Client: The target is a response regulatory domain-containing protein from unclassified Sphingopyxis.

Target sequence: MPSKLVGVVDDDEDVRTSIESLLRSAGYRPFCFRSAESFLASSHRDIIDCLLTDFNMPGLNGLELHRKIARDRPSLPVILMTAFPTDVVRRDAKEQGLAGFFVKPIDGDLLIDKLEDVLC

Starting minibinder: GFESFESGSQLVISEEGGELRPRLLIYALAEKDGKEYGVELKYDLNTKKVLKAEVIAENEKPEENRKERIKIGLEILKEINPEIAEAALKYFNQ

Co-folded model of the target and the binder:
Amino acid sequence: MPSKLVGVVDDDEDVRTSIESLLRSAGYRPFCFRSAESFLASSHRDIIDCLLTDFNMPGLNGLELHRKIARDRPSLPVILMTAFPTDVVRRDAKEQGLAGFFVKPIDGDLLIDKLEDVLC
Amino acid sequence: GFESFESGSQLVISEEGGELRPRLLIYALAEKDGKEYGVELKYDLNTKKVLKAEVIAENEKPEENRKERIKIGLEILKEINPEIAEAALKYFNQ
Repeated sequence: MPSKLVGVVDDDEDVRTSIESLLRSAGYRPFCFRSAESFLASSHRDIIDCLLTDFNMPGLNGLELHRKIARDRPSLPVILMTAFPTDVVRRDAKEQGLAGFFVKPIDGDLLIDKLEDVLC
Repeated sequence: GFESFESGSQLVISEEGGELRPRLLIYALAEKDGKEYGVELKYDLNTKKVLKAEVIAENEKPEENRKERIKIGLEILKEINPEIAEAALKYFNQ
């Protein structure tokens, strides 16, 4: 069966590399981007099966990214990652219907479990 | 002390120019005097320097109460690792 494609948006190279390695080890195919804008400009935005995005980024934040991609791809599951889970961010993620919400550091086993749930 | 305290770390090993760059990503959440603080920090294990650090506090903009917020962030880091806290002090003073 073809591998599921997972977009990854985080402005920190070490975080992107860590998530990429985790996803590959679990049989997913990652596509990594350093910004929301670079993801939105990529043709890969149309083919990914799930989007993992950091919240706190320069430019568009992860919730703003979700609002933009949801216009074209309302069924795309989006999972938010944050080091700073404020009440406002939690409420907004729930109201926008994000598929998941993780507090950093990301537990790899729990992330993979969530991906299996939303993709399989 | 702190009314609540939670921390985690992640070792990330990257490669640059054929050289391994082990880095420790540190995250902490703590409550002091009814207010929640968060620390995010990247520590280079080879150079023993902080590459990036941020302290946030509940309902504060980045420019508000910066000195007190960083003081509390350093207290949080001392609970985790005093050597890293010392490196963070140098980072925030530059």

Consultant: All structures and outcomes here are computed rather than measured, so real binding may differ.

Client: The first mutant has proline in place of the binder's Leu29, which rests on the target's Pro85, and arginine in place of Glu40, which meets the target's Ala83 and Phe84. Stronger or weaker?

Consultant: Predicted to be much weaker, with no reliable pose. Proline may disrupt the strand, though arginine could also contribute.

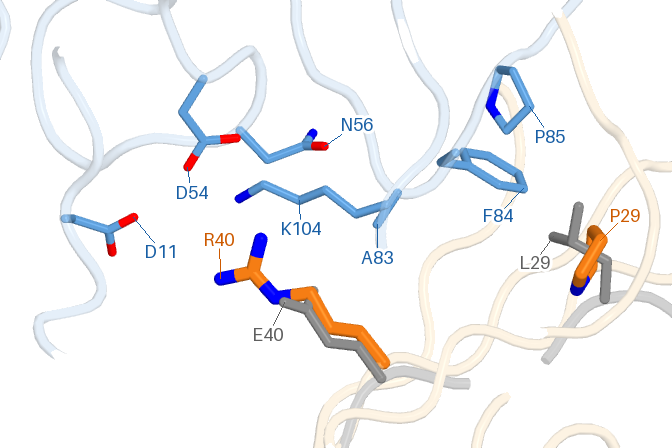
Proline at 29 and arginine at 40 near target Ala83, Phe84 and Pro85, with old side chains gray, new ones orange and target residues blue. Each close-up shows one of several predicted models, with close polar atoms joined by dashes; the text follows the consensus of the predictions, so the two can differ.

Client: How does affinity compare with tyrosine in place of Val12, which touches target Asp14, and arginine in place of Lys52, which grazes target Asp11 and Asp12?

Consultant: It falls far short of the baseline in prediction, without a settled pose. Tyrosine may crowd valine's site.

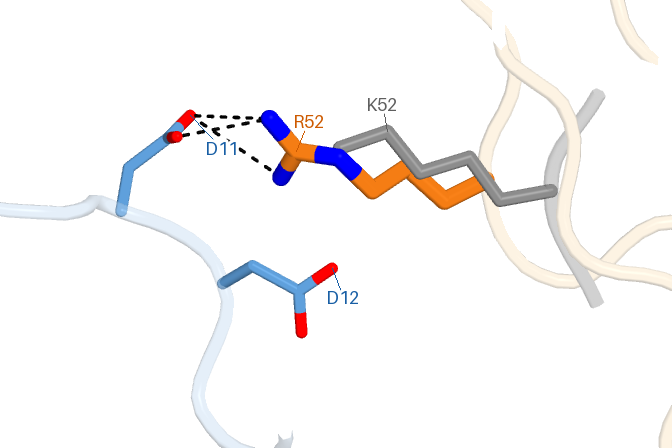
Arginine at 52 near target Asp11 and Asp12.

Client: Arg23 forms a salt bridge with target Asp14, and Lys42 with target Asp12 and Asp14. Would leucine in place of Arg23 and arginine in place of Lys42 compromise the hold?

Consultant: Yes, severely; the predicted pose is uncertain. Leucine cannot pair with aspartate, and arginine may fit differently from lysine.

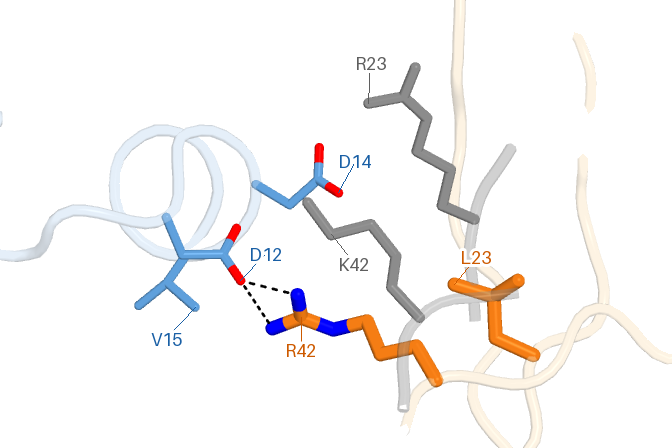
Leucine at 23 and arginine at 42 near target Asp12 and Asp14.

Client: Take isoleucine in place of Arg23, Asp14's partner, and aspartate in place of Tyr27, which lies against target Ala83, Lys104 and Pro105. Stronger or weaker?

Consultant: Much weaker and without a clear placement, the model suggests. Losing both a charge pair and an aromatic surface probably explains it.

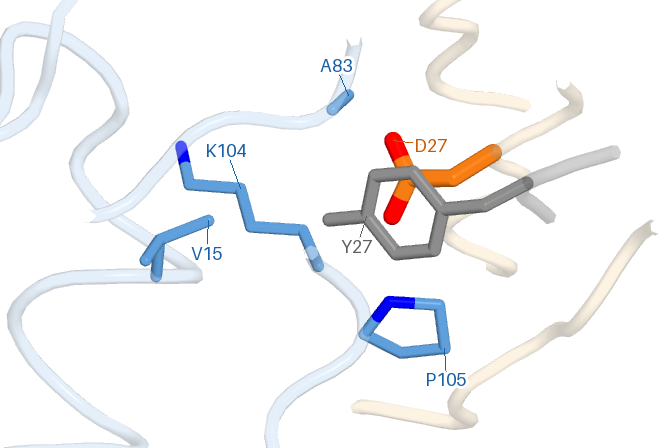
Aspartate at 27 near target Ala83, Lys104 and Pro105.

Client: How does the mutant compare with alanine in place of Ser14, which brushes target Asp14, and tryptophan in place of that same Tyr27?

Consultant: Predicted affinity falls far short, and no dependable pose emerges. Tryptophan's double ring may be too large.

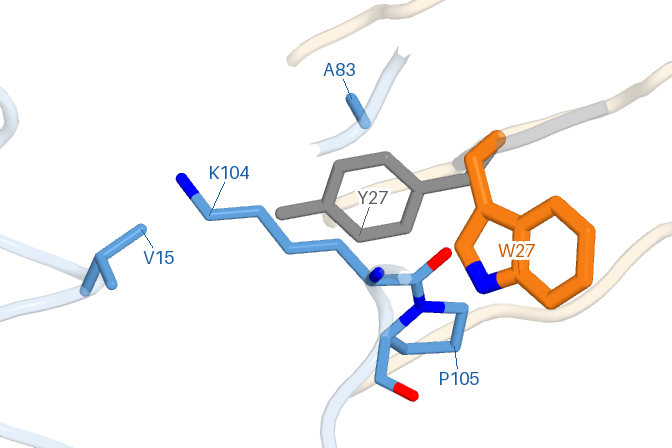
Tryptophan at 27, overlaid on the baseline pose near target Ala83, Lys104 and Pro105.

Client: Would alanine in place of Leu25, which skims target Val15, and valine in place of Ile56, which sits on target Phe84, compromise the hold?

Consultant: Yes, a large loss is expected, with placement unresolved. Both side chains shrink, perhaps leaving gaps.

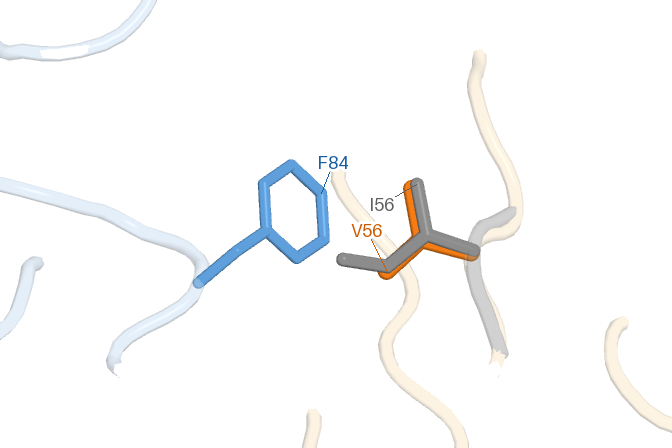
Valine at 56, overlaid on the baseline pose near target Phe84.

Client: Consider lysine in place of Pro22 and asparagine in place of Glu36, neither in steady contact with the target. Stronger or weaker?

Consultant: Stronger in prediction, and both carry into a new baseline. Neither gains a steady contact, so contacts don't explain it. Relieving a strand of proline or adding net positive charge might help.

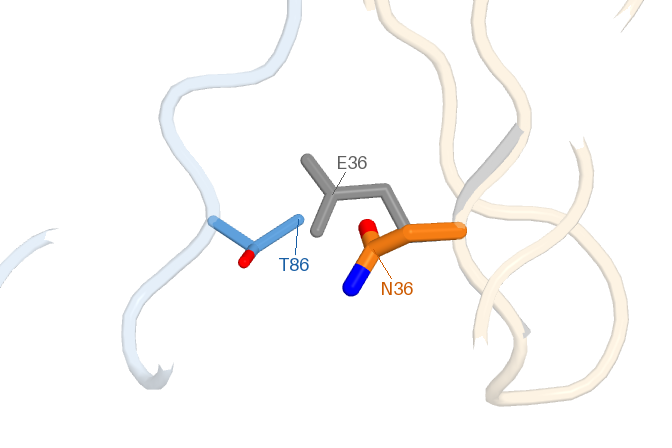
Asparagine at 36 near target Thr86, with the old binder overlaid on the new pose.

Client: How does affinity compare with arginine in place of Leu25, now grazing target Asp14 and Val15, and arginine in place of Glu58, which brushes target Thr86?

Consultant: The model puts it far below the baseline and cannot place it reliably. Position 25 may need a nonpolar side chain despite the nearby acids.

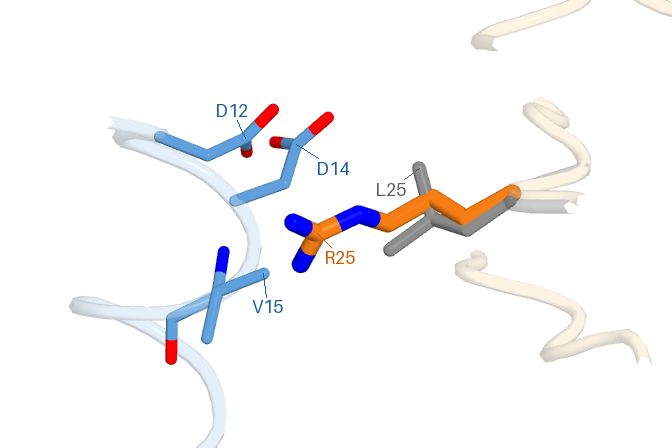
Arginine at 25, overlaid on the baseline pose near target Asp12, Asp14 and Val15.

Client: Would arginine in place of Gly38, just touching target Phe84, and proline in place of Glu54, which has no steady partner, compromise the hold?

Consultant: Yes, greatly, with no convincing predicted pose. Arginine may lack room, and proline removes a backbone hydrogen-bond donor from a strand.

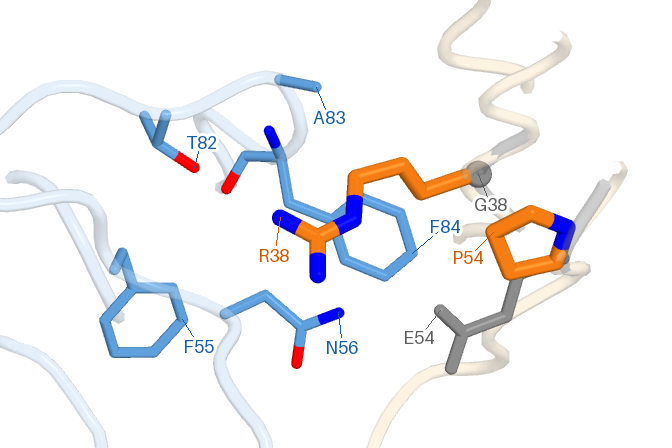
Arginine at 38 and proline at 54, overlaid on the baseline pose near target Asn56 and Phe84.

Client: Now isoleucine in place of Ser9, which skims target Pro105, and tryptophan in place of Tyr27, which leans on that proline too. Stronger or weaker?

Consultant: Much weaker, as modelled, and the pose is doubtful. Tryptophan recurring with a different partner adds to the suspicion of crowding.

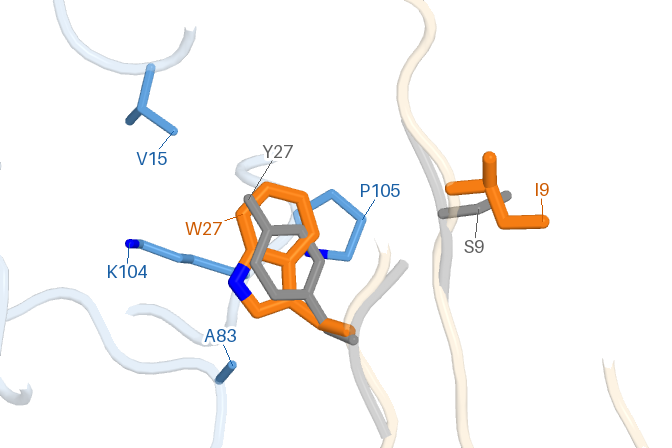
Isoleucine at 9 and tryptophan at 27 near target Lys104 and Pro105.

Client: How does the mutant compare with lysine in place of Glu16, which has no steady target contact, and methionine in place of Ile56, on target Phe84?

Consultant: It far outperforms the baseline in predicted affinity and replaces it, carrying both substitutions forward. Met56 still packs against Phe84, and Lys16 has no steady partner. Elsewhere, the binder's Arg21 gains a salt bridge to target Glu13, and its Leu25 settles onto target Asp14. Flexible methionine may seat the sheet better, or the charge reversal may suit this acidic patch; their effects cannot be separated.

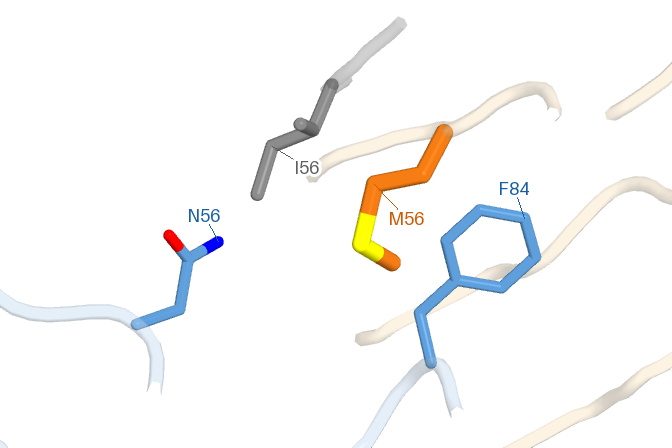
Methionine at 56 near target Asn56 and Phe84.

Client: Would tryptophan in place of Tyr27, still against target Ala83, Lys104 and Pro105, and aspartate in place of Glu58, now grazing target Phe84, compromise the hold?

Consultant: Yes, a steep drop is predicted, with no firm pose. Aspartate is a modest change, so tryptophan is the likelier cause.

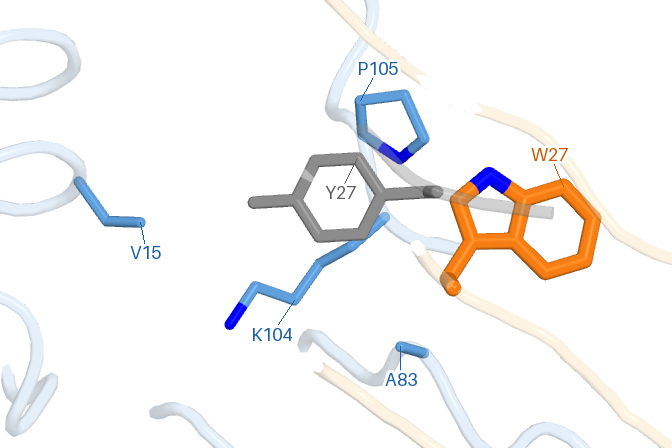
Tryptophan at 27 near target Ala83, Lys104 and Pro105.

Client: Take leucine in place of Ser14, now brushing target Thr17, and leucine in place of Asn36, now brushing target Phe84. Stronger or weaker?

Consultant: Neither; predicted binding is about equal, and the baseline stays. Both leucines pack against those neighbors, but the binder's Leu25 loses its packing on target Asp14, perhaps cancelling the gain.

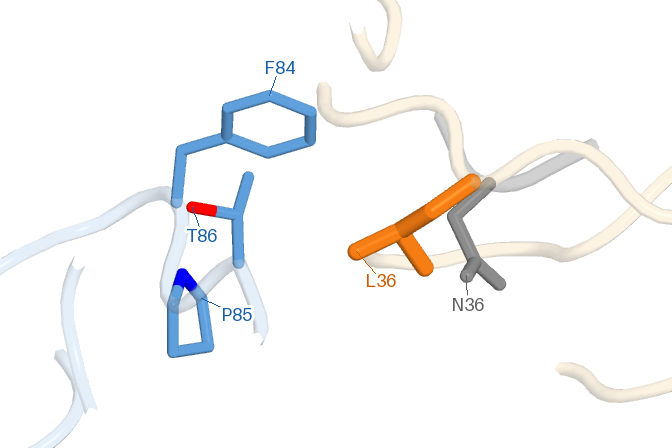
Leucine at 36 near target Phe84, Pro85 and Thr86.

Client: How does affinity compare with tyrosine in place of Gln10, which hydrogen-bonds to target Ser18, and leucine in place of Glu54, now skimming target Asn56?

Consultant: It is expected to fall far short. Tyr10 packs against target Pro105 and Ile106 and hydrogen-bonds to Ile106's backbone, while Leu54 has no steady partner. The Ser18 bond and the binder's Arg21 bridge to target Glu13 disappear, and these losses may outweigh the new contacts.

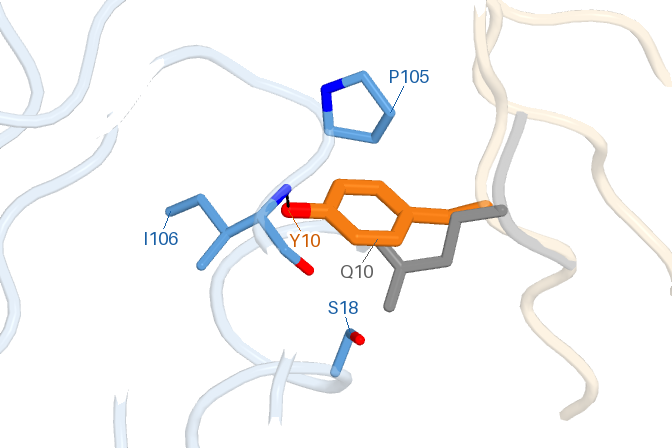
Tyrosine at 10 near target Ser18, Pro105 and Ile106.

Client: Would tryptophan in place of Tyr27 and leucine in place of Glu40, both of which touch target Ala83, compromise the hold?

Consultant: Yes, heavily, in a prediction that yields no trustworthy pose. Tryptophan may again overfill its site, obscuring leucine's effect.

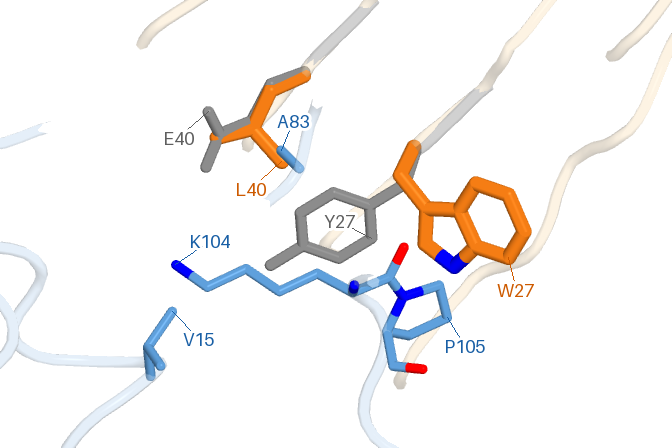
Tryptophan at 27 and leucine at 40, overlaid on the baseline pose near target Ala83 and Lys104.

Client: Combine tyrosine in place of Gln10, target Ser18's partner, with tryptophan in place of Tyr27, on target Pro105. Stronger or weaker?

Consultant: Much weaker by prediction, and the placement is unclear. The two larger rings may compete for space around Pro105.

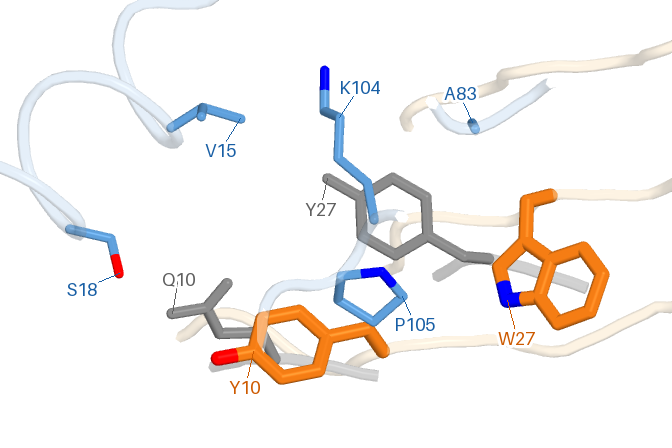
Tyrosine at 10 and tryptophan at 27 near target Ser18 and Pro105.

Client: How does the mutant compare with histidine in place of Arg23, which packs and pairs with target Asp14, and isoleucine in place of Gly38, which grazes target Phe84?

Consultant: Computed affinity falls far short, with no stable pose. Histidine is shorter and mostly uncharged, so probably loses the salt bridge, and isoleucine may crowd Phe84.

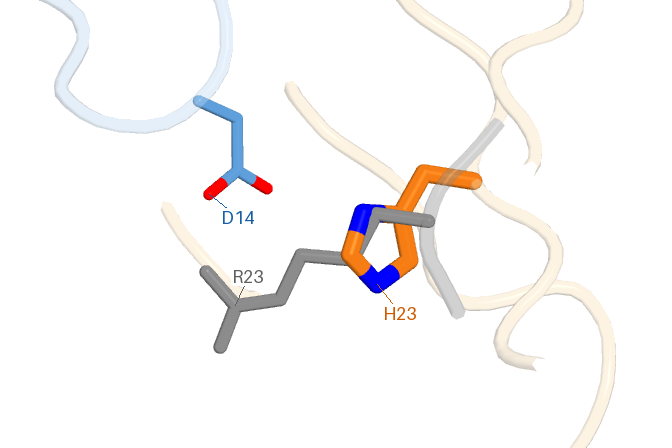
Histidine at 23 near target Asp14.

Client: Which design is best overall?

Consultant: The one carrying Lys16, Lys22, Asn36 and Met56. It is predicted to bind far better than the start, with a confidently modelled interface.

Final sequence: GFESFESGSQLVISEKGGELRKRLLIYALAEKDGKNYGVELKYDLNTKKVLKAEVMAENEKPEENRKERIKIGLEILKEINPEIAEAALKYFNQ

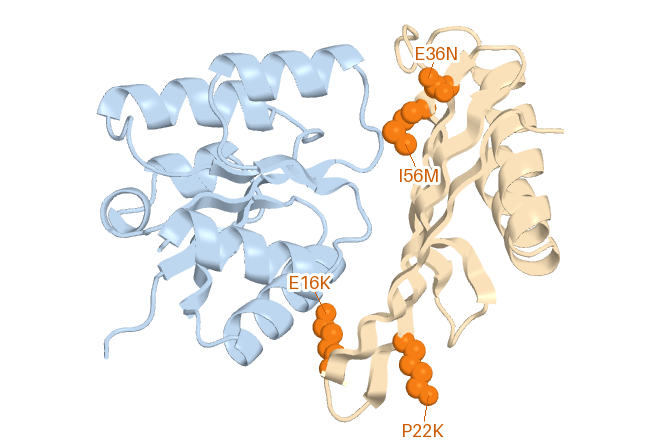
The final complex, with the target pale blue, the binder pale orange and side chains that differ from the start as orange spheres.

Client: What does this target want from a binder?

Consultant: The predictions favor a sheet with positive side chains facing the target's acids: Arg21 for Glu13, Arg23 for Asp14, and Lys42 for Asp12 and Asp14. The binder's Val12 and Leu25 also pack against Asp14, while its polar Gln10 hydrogen-bonds to target Ser18.

The target's loops appear to want well-fitted packing: Tyr27 on Ala83, Lys104 and Pro105, Glu40 on Ala83, Leu29 on Phe84 and Pro85, and flexible, nonpolar Met56 on Phe84.

The predictions disfavor tryptophan at binder position 27, tyrosine at 10, removing the charge at 23, bulk at 38 and new prolines in strands. Every substitution came paired with another, so each preference is an inference, best supported for avoiding tryptophan at 27.